# Reading a minibinder's interface with a four helix bundle protein

The target is a four helix bundle protein from Bacteroidota, or possibly one domain of it.

Target sequence: MKNQIINRTKVFALNCWKFCFKIPKSREYNAYVNQLIRSSSSVGANYRASQRAKSTADFINILKIVEEEIDESIYWLEIFEEILPEYKEEVEILKKEASELLAIMVSSINTTKRNQLKQKVK

Starting binder sequence: SMTKEQKIKLLKRLGNTVVGQTDYFLELVEENKGDKEKIEEAYEEWLIDLKEAFKKIEKVVKELQ

Folding the sequences together gives this model.
């Protein structure tokens, strides 16, 4: 159900926020914390927005934004894995969910594009 | 070329990709309950996605040697 994916992307953002809350406050960490919170929150917000897309082209464009924000979230998580290795296990859990969500976006885009091609042929 | 460790990390990512592809397929099955034609279409799309992922997995496995 599309509600299931809406919830998963929201929960992903919340779990990234909860992870960030654990990080010691410092100038060097705060910059990366802010980036991860922004990108992971954008995943949930943009995925929800995609469900109200005005056209197939709009839907695909919004999902590409979601894909980019997931990939950026993975990048920041990889950074934290290196600089805060004591959190490696939690980071791996978040990266696994992000990777699964990324595949959902890619599959949705590809299916949508292939369905467009089928309609044009018919 | 990629190191052995990098190749193992790539296999893990590809595994997560297969899980996500399957979750999307299952979402389509649930959304289209009772519509056999749409479920068959979703299955065919899922097979296309899986075939692409398995080609990448096979390539990495061959390079692990």
């Amino acid at each position: 159900m599309k509600n299931q994916i809406i919830n998963r992307t929201k929960v992903f953002a919340l779990n990234c926020w909860k992870f960030c809350f654990k990080i010691p406050k410092s100038r060097e960490y705060n910059a990366y914390v802010n980036q991860l919170i922004r990108s992971s929150s954008s995943v949930g917000a943009n995925y929800r927005a995609s469900q109200r897309a005005k056209s197939t082209a709009d839907f695909i464009n919004i999902l590409k934004i979601v894909e980019e924000e997931i990939d950026e979230s993975i990048y920041w998580l990889e950074i934290f894995e290196e600089i805060l290795p004591e959190y490696k296990e939690e980071v791996e859990i978040l990266k696994k969910e992000a990777s699964e969500l990324l595949a959902i976006m890619v599959s949705s885009i590809n299916t949508t594009k292939r369905n467009q091609l089928k309609q044009k042929v018919k | 070329s990629m190191t052995k460790e990098q190749k193992i990390k790539l296999l893990k990512r590809l595994g997560n990709t297969v899980v996500g592809q399957t979750d999307y397929f299952l979402e389509l099955v649930e959304e289209n309950k009772g519509d056999k034609e749409k479920i068959e279409e979703a299955y065919e799309e899922w097979l296309i996605d899986l075939k692409e992922a398995f080609k990448k997995i096979e390539k990495v496995v061959k390079e692990l040697q």

All structures and outcomes here are computed predictions, with no experimental confirmation.

## The first helix and the target's N-terminus

With Glu27 to Val in the binder's first helix, the predicted association is less favorable than for the starting design. Glu27 lies against the target's Met1 and Ile5 and hydrogen bonds to the backbone of its Lys2. With valine, the binder cannot be placed reliably. A short, branched side chain cannot make that hydrogen bond and may not reach the target at all, so the glutamate stays.

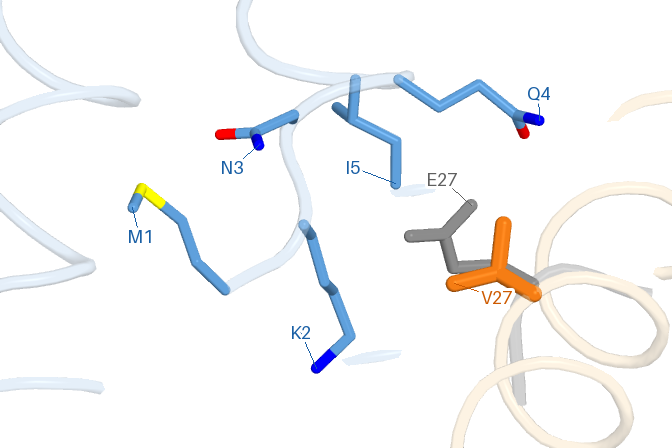
Binder Glu27 to Val beside target residues Met1 through Ile5, with the old side chain gray, the new one orange and the target's residues blue. Throughout, dashed lines are the polar contacts of just the one model drawn; the text counts only contacts that most of the models share.

The next design pairs Thr17 to Asn with Asp23 to Glu, and the computed verdict is detrimental. In the starting design, Thr17 rests on the target's Ala103 and Asp23 forms a salt bridge with the target's Arg8. The variant has no dependable pose. Losing threonine's methyl group could spoil the packing, or the longer acid could misplace its charge, but the two effects cannot be separated. Neither edit is kept.

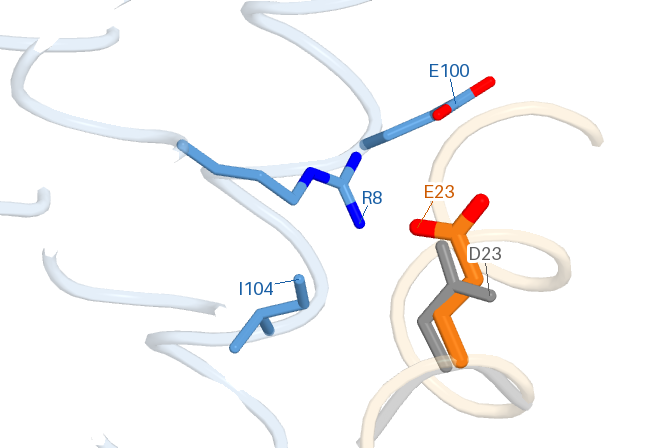
Binder Asp23 to Glu, laid onto the earlier design's pose, with target Arg8, Glu100 and Ile104.

## Along the target's C-terminal helix

Glu45 to His, in the binder's second helix, is predicted to be strongly favorable. The glutamate sits against the target's Thr111 and Arg114 and forms a salt bridge with the arginine. Histidine preserves the packing and trades that bridge for hydrogen bonds to the target's Arg114 and Asn115. Binder Glu41 also gains a hydrogen bond to Asn115, while binder Glu27 loses touch with the target's Met1.

Binder Asp49 already pairs with Arg114, so a second acid may be worth less here than a ring that can both donate and accept hydrogen bonds. This becomes the best design so far, and His45 is carried forward.

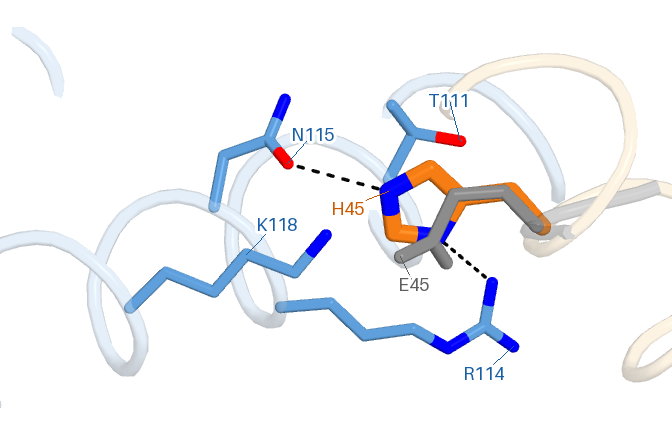
Binder Glu45 to His with target Thr111, Arg114, Asn115 and Lys118.

For predicted binding, Asn16 to Asp in the first helix is beneficial. The two side chains have nearly the same shape, and both lie against the target's Lys96 and Ser99, but aspartate adds a salt bridge to the lysine. It also brings a negative charge close to the target's Glu100, a cost the new bridge apparently outweighs. Asp16 joins His45 in the best design so far.

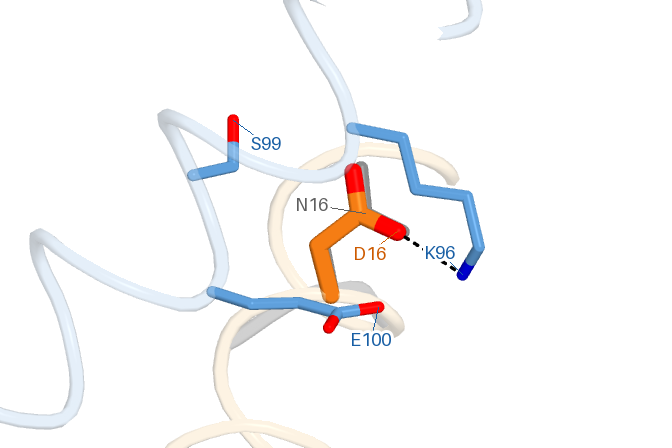
Binder Asn16 to Asp with target Lys96, Ser99 and Glu100.

Between the best design so far and its Asp49 to His variant, the better predicted binder is the former, by a wide margin. Asp49 hydrogen bonds to the target's Ser107 and forms a salt bridge with its Arg114. With histidine, no trustworthy complex emerges. A bulkier, mostly neutral ring is probably a poor substitute for a compact carboxylate serving both partners.

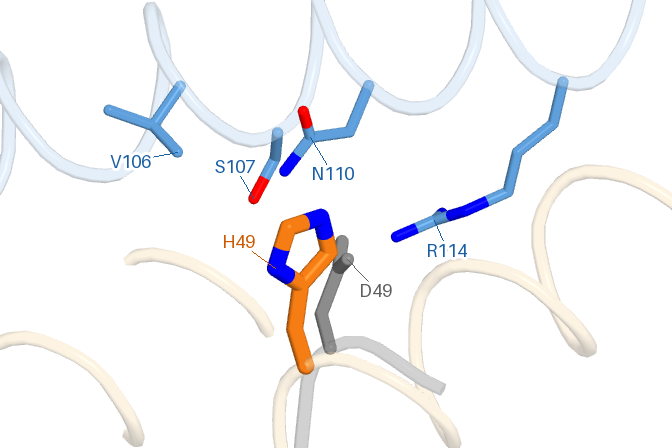
Binder Asp49 to His, laid onto the earlier design's pose, with target Val106, Ser107, Asn110 and Arg114.

The thing to know about Tyr24 to Ile is that it is expected to weaken the interaction greatly. Tyr24 extends from the first helix across the target's Ile104, Ser107 and Ser108. In the variant the binder adopts a different pose, with Ile24 against the target's Ser41. Isoleucine is hydrophobic but lacks the ring's reach and flat surface, which may be what holds the binder on its original site. Tyr24 stays.

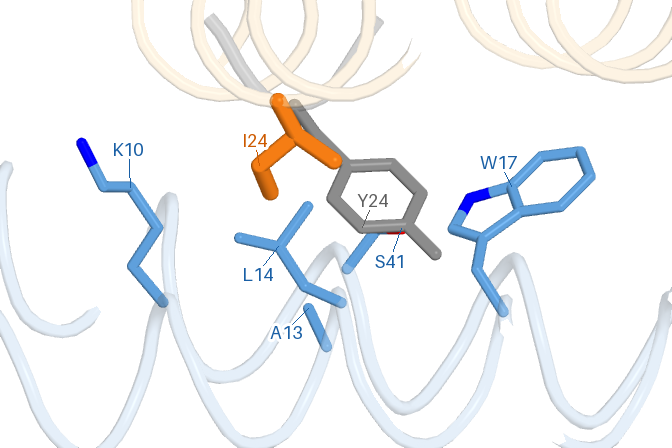
Binder Tyr24 to Ile, with the old binder laid onto the new pose, near target Lys10, Ala13, Leu14, Trp17 and Ser41.

## Around the target's Arg8, Glu100 and Ile5

For the binder carrying Arg13 to Thr and Asp23 to Asn, the modelled association is far less favorable than for the best design so far. Position 13 makes no consistent target contact in either form. At position 23, the salt bridge to the target's Arg8 disappears, and the neutral amide only grazes the target's Arg8, Glu100 and Ile104.

Elsewhere, binder Asp16 loses its packing against target Lys96 and binder Asp49 its hydrogen bond to target Ser107, although binder His45 gains packing against target Asn115. The missing bridge is a plausible cause, but the edit at 13 may contribute. Both are dropped.

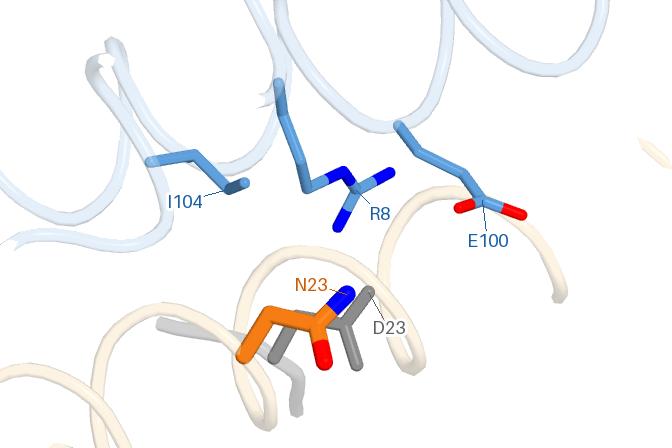
Binder Asp23 to Asn with target Arg8, Glu100 and Ile104.

Val19 to Lys comes together with Glu27 to Phe, and the computed verdict is beneficial. Val19 simply leans on the target's Glu100. Lysine keeps that contact and adds a salt bridge, despite approaching the target's positively charged Arg8. It may also ease the crowding of negative charge where binder Asp16 and Asp23 flank Glu100.

Glu27 by now lies against the target's Asn3 and Ile5 and hydrogen bonds to the backbone of its Gln4. Phenylalanine gives up the bond but keeps the packing, so valine's earlier trouble may have been more about size than polarity. Binder Asp23 also gains contact with target Ile104. Neither edit can take the credit alone, and both enter the best design so far.

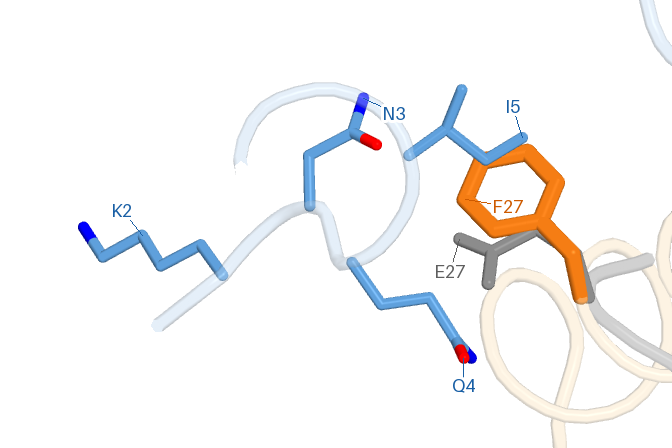
Binder Glu27 to Phe with target Lys2, Asn3, Gln4 and Ile5.

## The target's helical face from Lys96 to Asn115

Phe27 to Asn with Asp49 to Pro is predicted to be strongly unfavorable, and the binder finds no well-defined position. One edit removes the ring lying on the target's Asn3 and Ile5, and the other removes the acid engaging its Ser107 and Arg114. Proline also lacks a backbone amide hydrogen and could distort the second helix. Either edit might do the damage, and neither is kept.

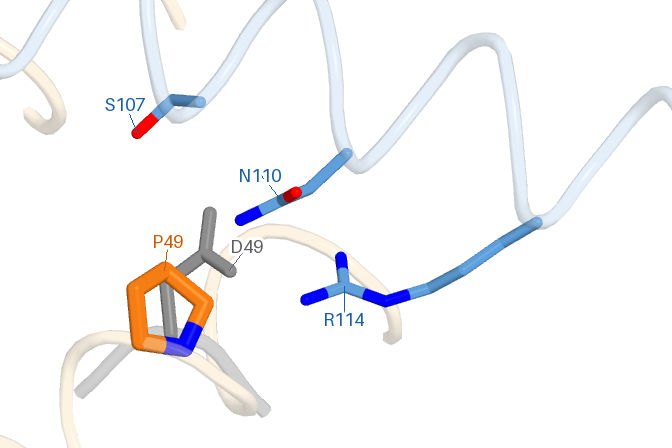
Binder Asp49 to Pro, laid onto the earlier design's pose, with target Ser107, Asn110 and Arg114.

For modelled binding, Asp49 to Gln alone is very harmful, and the pose is again uncertain. Glutamine suits a helix and could in principle hydrogen bond to the target's Ser107, but it is longer and cannot form a salt bridge with the target's Arg114. Polarity alone seems insufficient here.

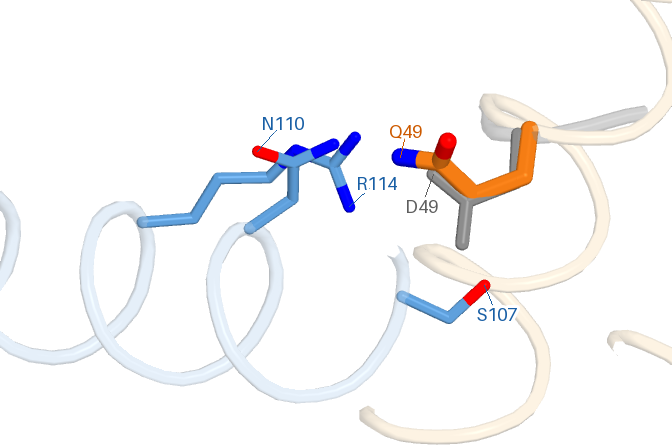
Binder Asp49 to Gln, laid onto the earlier design's pose, with target Ser107, Asn110 and Arg114.

Set against a design with Asp16 to Lys and Glu31 to Trp, the best design so far is much the better predicted binder. Asp16 pairs with the target's Lys96, whereas Glu31 has no regular partner on the target. The variant cannot be placed with confidence. Reversing the charge at 16 plausibly turns attraction into repulsion, though the bulky tryptophan may carry its own cost.

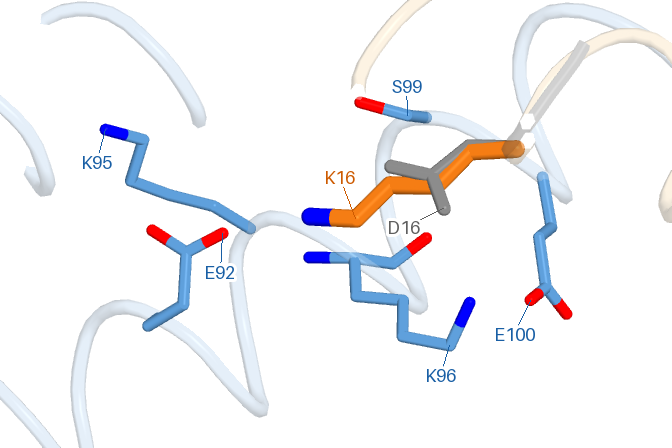
Binder Asp16 to Lys, laid onto the earlier design's pose, with target Glu92, Lys95, Lys96, Ser99 and Glu100.

Gly20 to Pro is expected to weaken the interaction greatly. Glycine only brushes the target's Glu100, Ala103 and Ile104. Proline makes fuller contact with Glu100 and Ala103, and binder Tyr24 picks up the target's Ile5. However, binder Asp16 loses its packing against target Lys96 and Ser99, along with its salt bridge. A proline in mid-helix probably bends or displaces this stretch, so Gly20 stays.

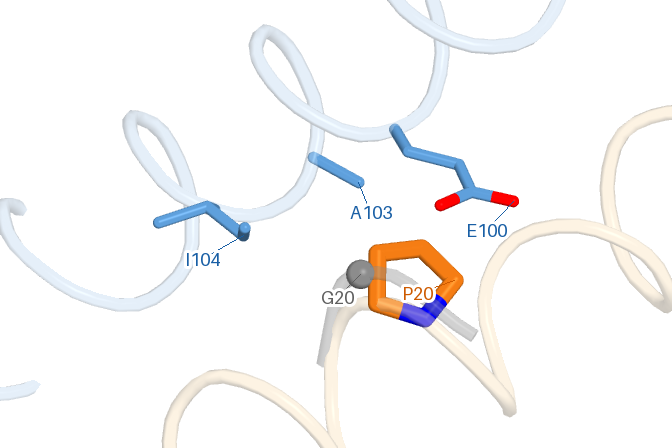
Binder Gly20 to Pro with target Glu100, Ala103 and Ile104.

With Glu31 to Gly and Ile48 to Val, the predicted association is strongly disfavored relative to the best design so far. Position 31 has no lasting target contact before or after, and valine at 48 still touches the target's Arg114. Only the hydrogen bond from binder Glu41 to target Asn115 is lost, so the contacts hardly explain so large a drop. Both edits lower helix propensity and might loosen the binder itself. Neither is carried forward.

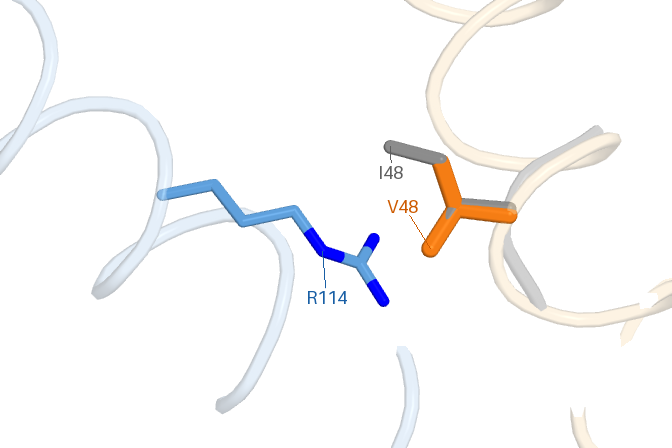
Binder Ile48 to Val with target Arg114.

## The acids facing the target's Arg114 and Arg8

For Asp49 to Arg, the computed verdict is severely detrimental. The edit replaces the acid that engages the target's Ser107 and Arg114 with a long, positive side chain, and no reliable pose results. Repulsion from Arg114 may add to the harm, but neutral replacements also fare badly, which points to the lost carboxylate.

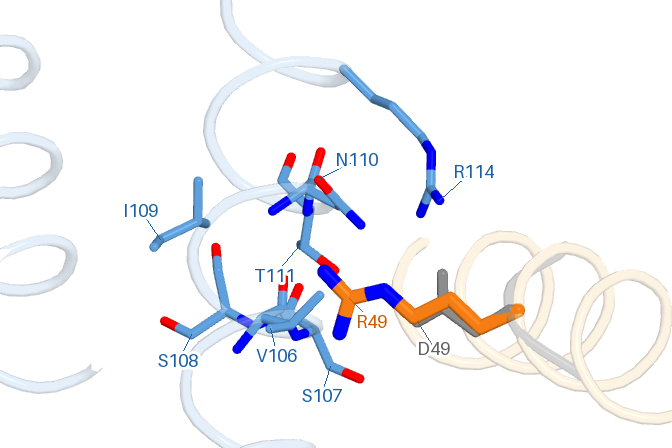
Binder Asp49 to Arg, laid onto the earlier design's pose, with target Val106 through Thr111 and Arg114.

Arg13 to Asn together with Asp23 to Ala is predicted to be highly unfavorable. In the best design so far, Arg13 sits near the target's Lys95, and asparagine removes this like-charge encounter without making a stable contact of its own. Ala23 still touches the target's Ile104 but cannot pair with its Arg8. Binder Lys19 also shifts away from Arg8 toward the target's Lys96 and loses its salt bridge to target Glu100. The lost bridges probably outweigh any relief from repulsion, and both edits are dropped.

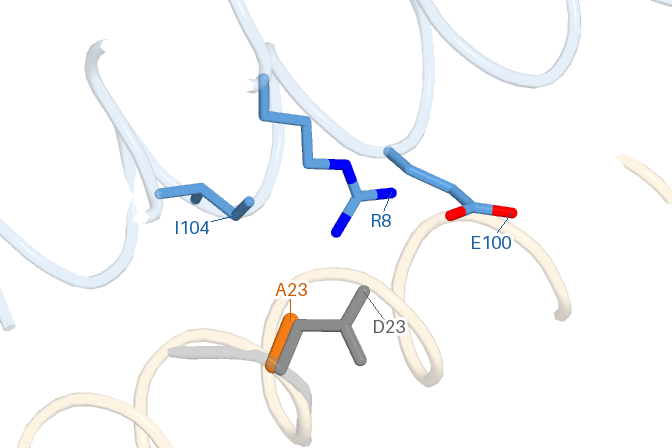
Binder Asp23 to Ala with target Arg8, Glu100 and Ile104.

For predicted binding, Asp49 to Gly is very harmful, leaving the binder without a settled pose. Glycine offers no side chain to the target's Ser107 or Arg114 and may make the helix more flexible. Since even the smallest residue fares badly, excess bulk is unlikely to be the common problem at this position.

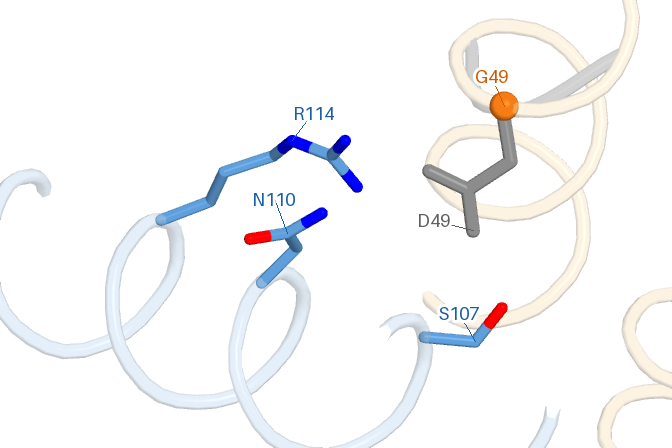
Binder Asp49 to Gly, laid onto the earlier design's pose, with target Ser107, Asn110 and Arg114.

Between the best design so far and a design with Asp23 to Ala alone, the better predicted binder is the former. Alanine again keeps contact with the target's Ile104 and forfeits the bridge to its Arg8. Binder Lys19 moves away from Arg8 but this time stays paired with target Glu100.

The aspartate's bridge therefore seems worth the nearby negative charge of Glu100. The loss is also smaller than when Arg13 to Asn accompanies this edit, suggesting that Arg13 contributes something, perhaps indirectly.

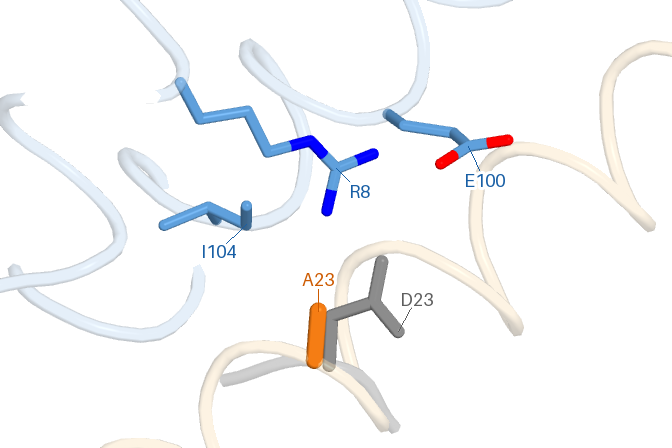
Binder Asp23 to Ala beside target Arg8, Glu100 and Ile104.

## The whole interface

The best design overall carries Asn16 to Asp, Val19 to Lys, Glu27 to Phe and Glu45 to His. It is predicted to bind far better than the starting design, and its interface is modelled with confidence.

Final binder sequence: SMTKEQKIKLLKRLGDTVKGQTDYFLFLVEENKGDKEKIEEAYEHWLIDLKEAFKKIEKVVKELQ

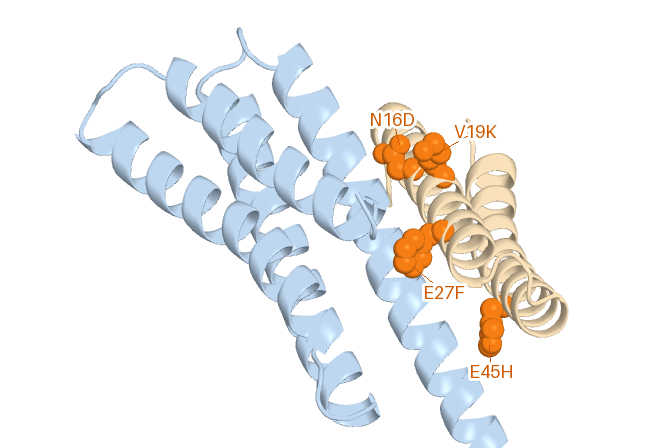
The whole final complex, with the target pale blue, the binder pale orange and the side chains that differ from the start as orange spheres.

On the binder's first helix, the predictions favor charges that complement the target's: Asp16 facing Lys96, Lys19 facing Glu100 and Asp23 facing Arg8. They also favor broad rings, with binder Tyr24 covering target Ile104, Ser107 and Ser108 and hydrogen bonding to the last, and binder Phe27 against target Asn3 and Ile5. Lys19 and Phe27 are supported only as a pair. Binder Thr17, resting on target Ala103, and binder Arg13 are sensible to retain, though neither is tested alone.

On the second helix, the predictions most clearly favor a short acid at position 49, where aspartate engages target Ser107 and Arg114 and every replacement tried fares far worse. At 45 they prefer histidine, hydrogen bonding to target Arg114 and Asn115, over another acid. Binder Glu41 and Ile48 complete that patch, contacting Asn115 and Arg114 respectively.

The predictions argue against removing the acid at 23 or 49, putting isoleucine at 24 or valine at 27, and placing proline within the contacting helices. On the weaker evidence of paired edits, they also discourage a positive charge at 16 and substitutions that may loosen the helices, even where the contacts look nearly unchanged.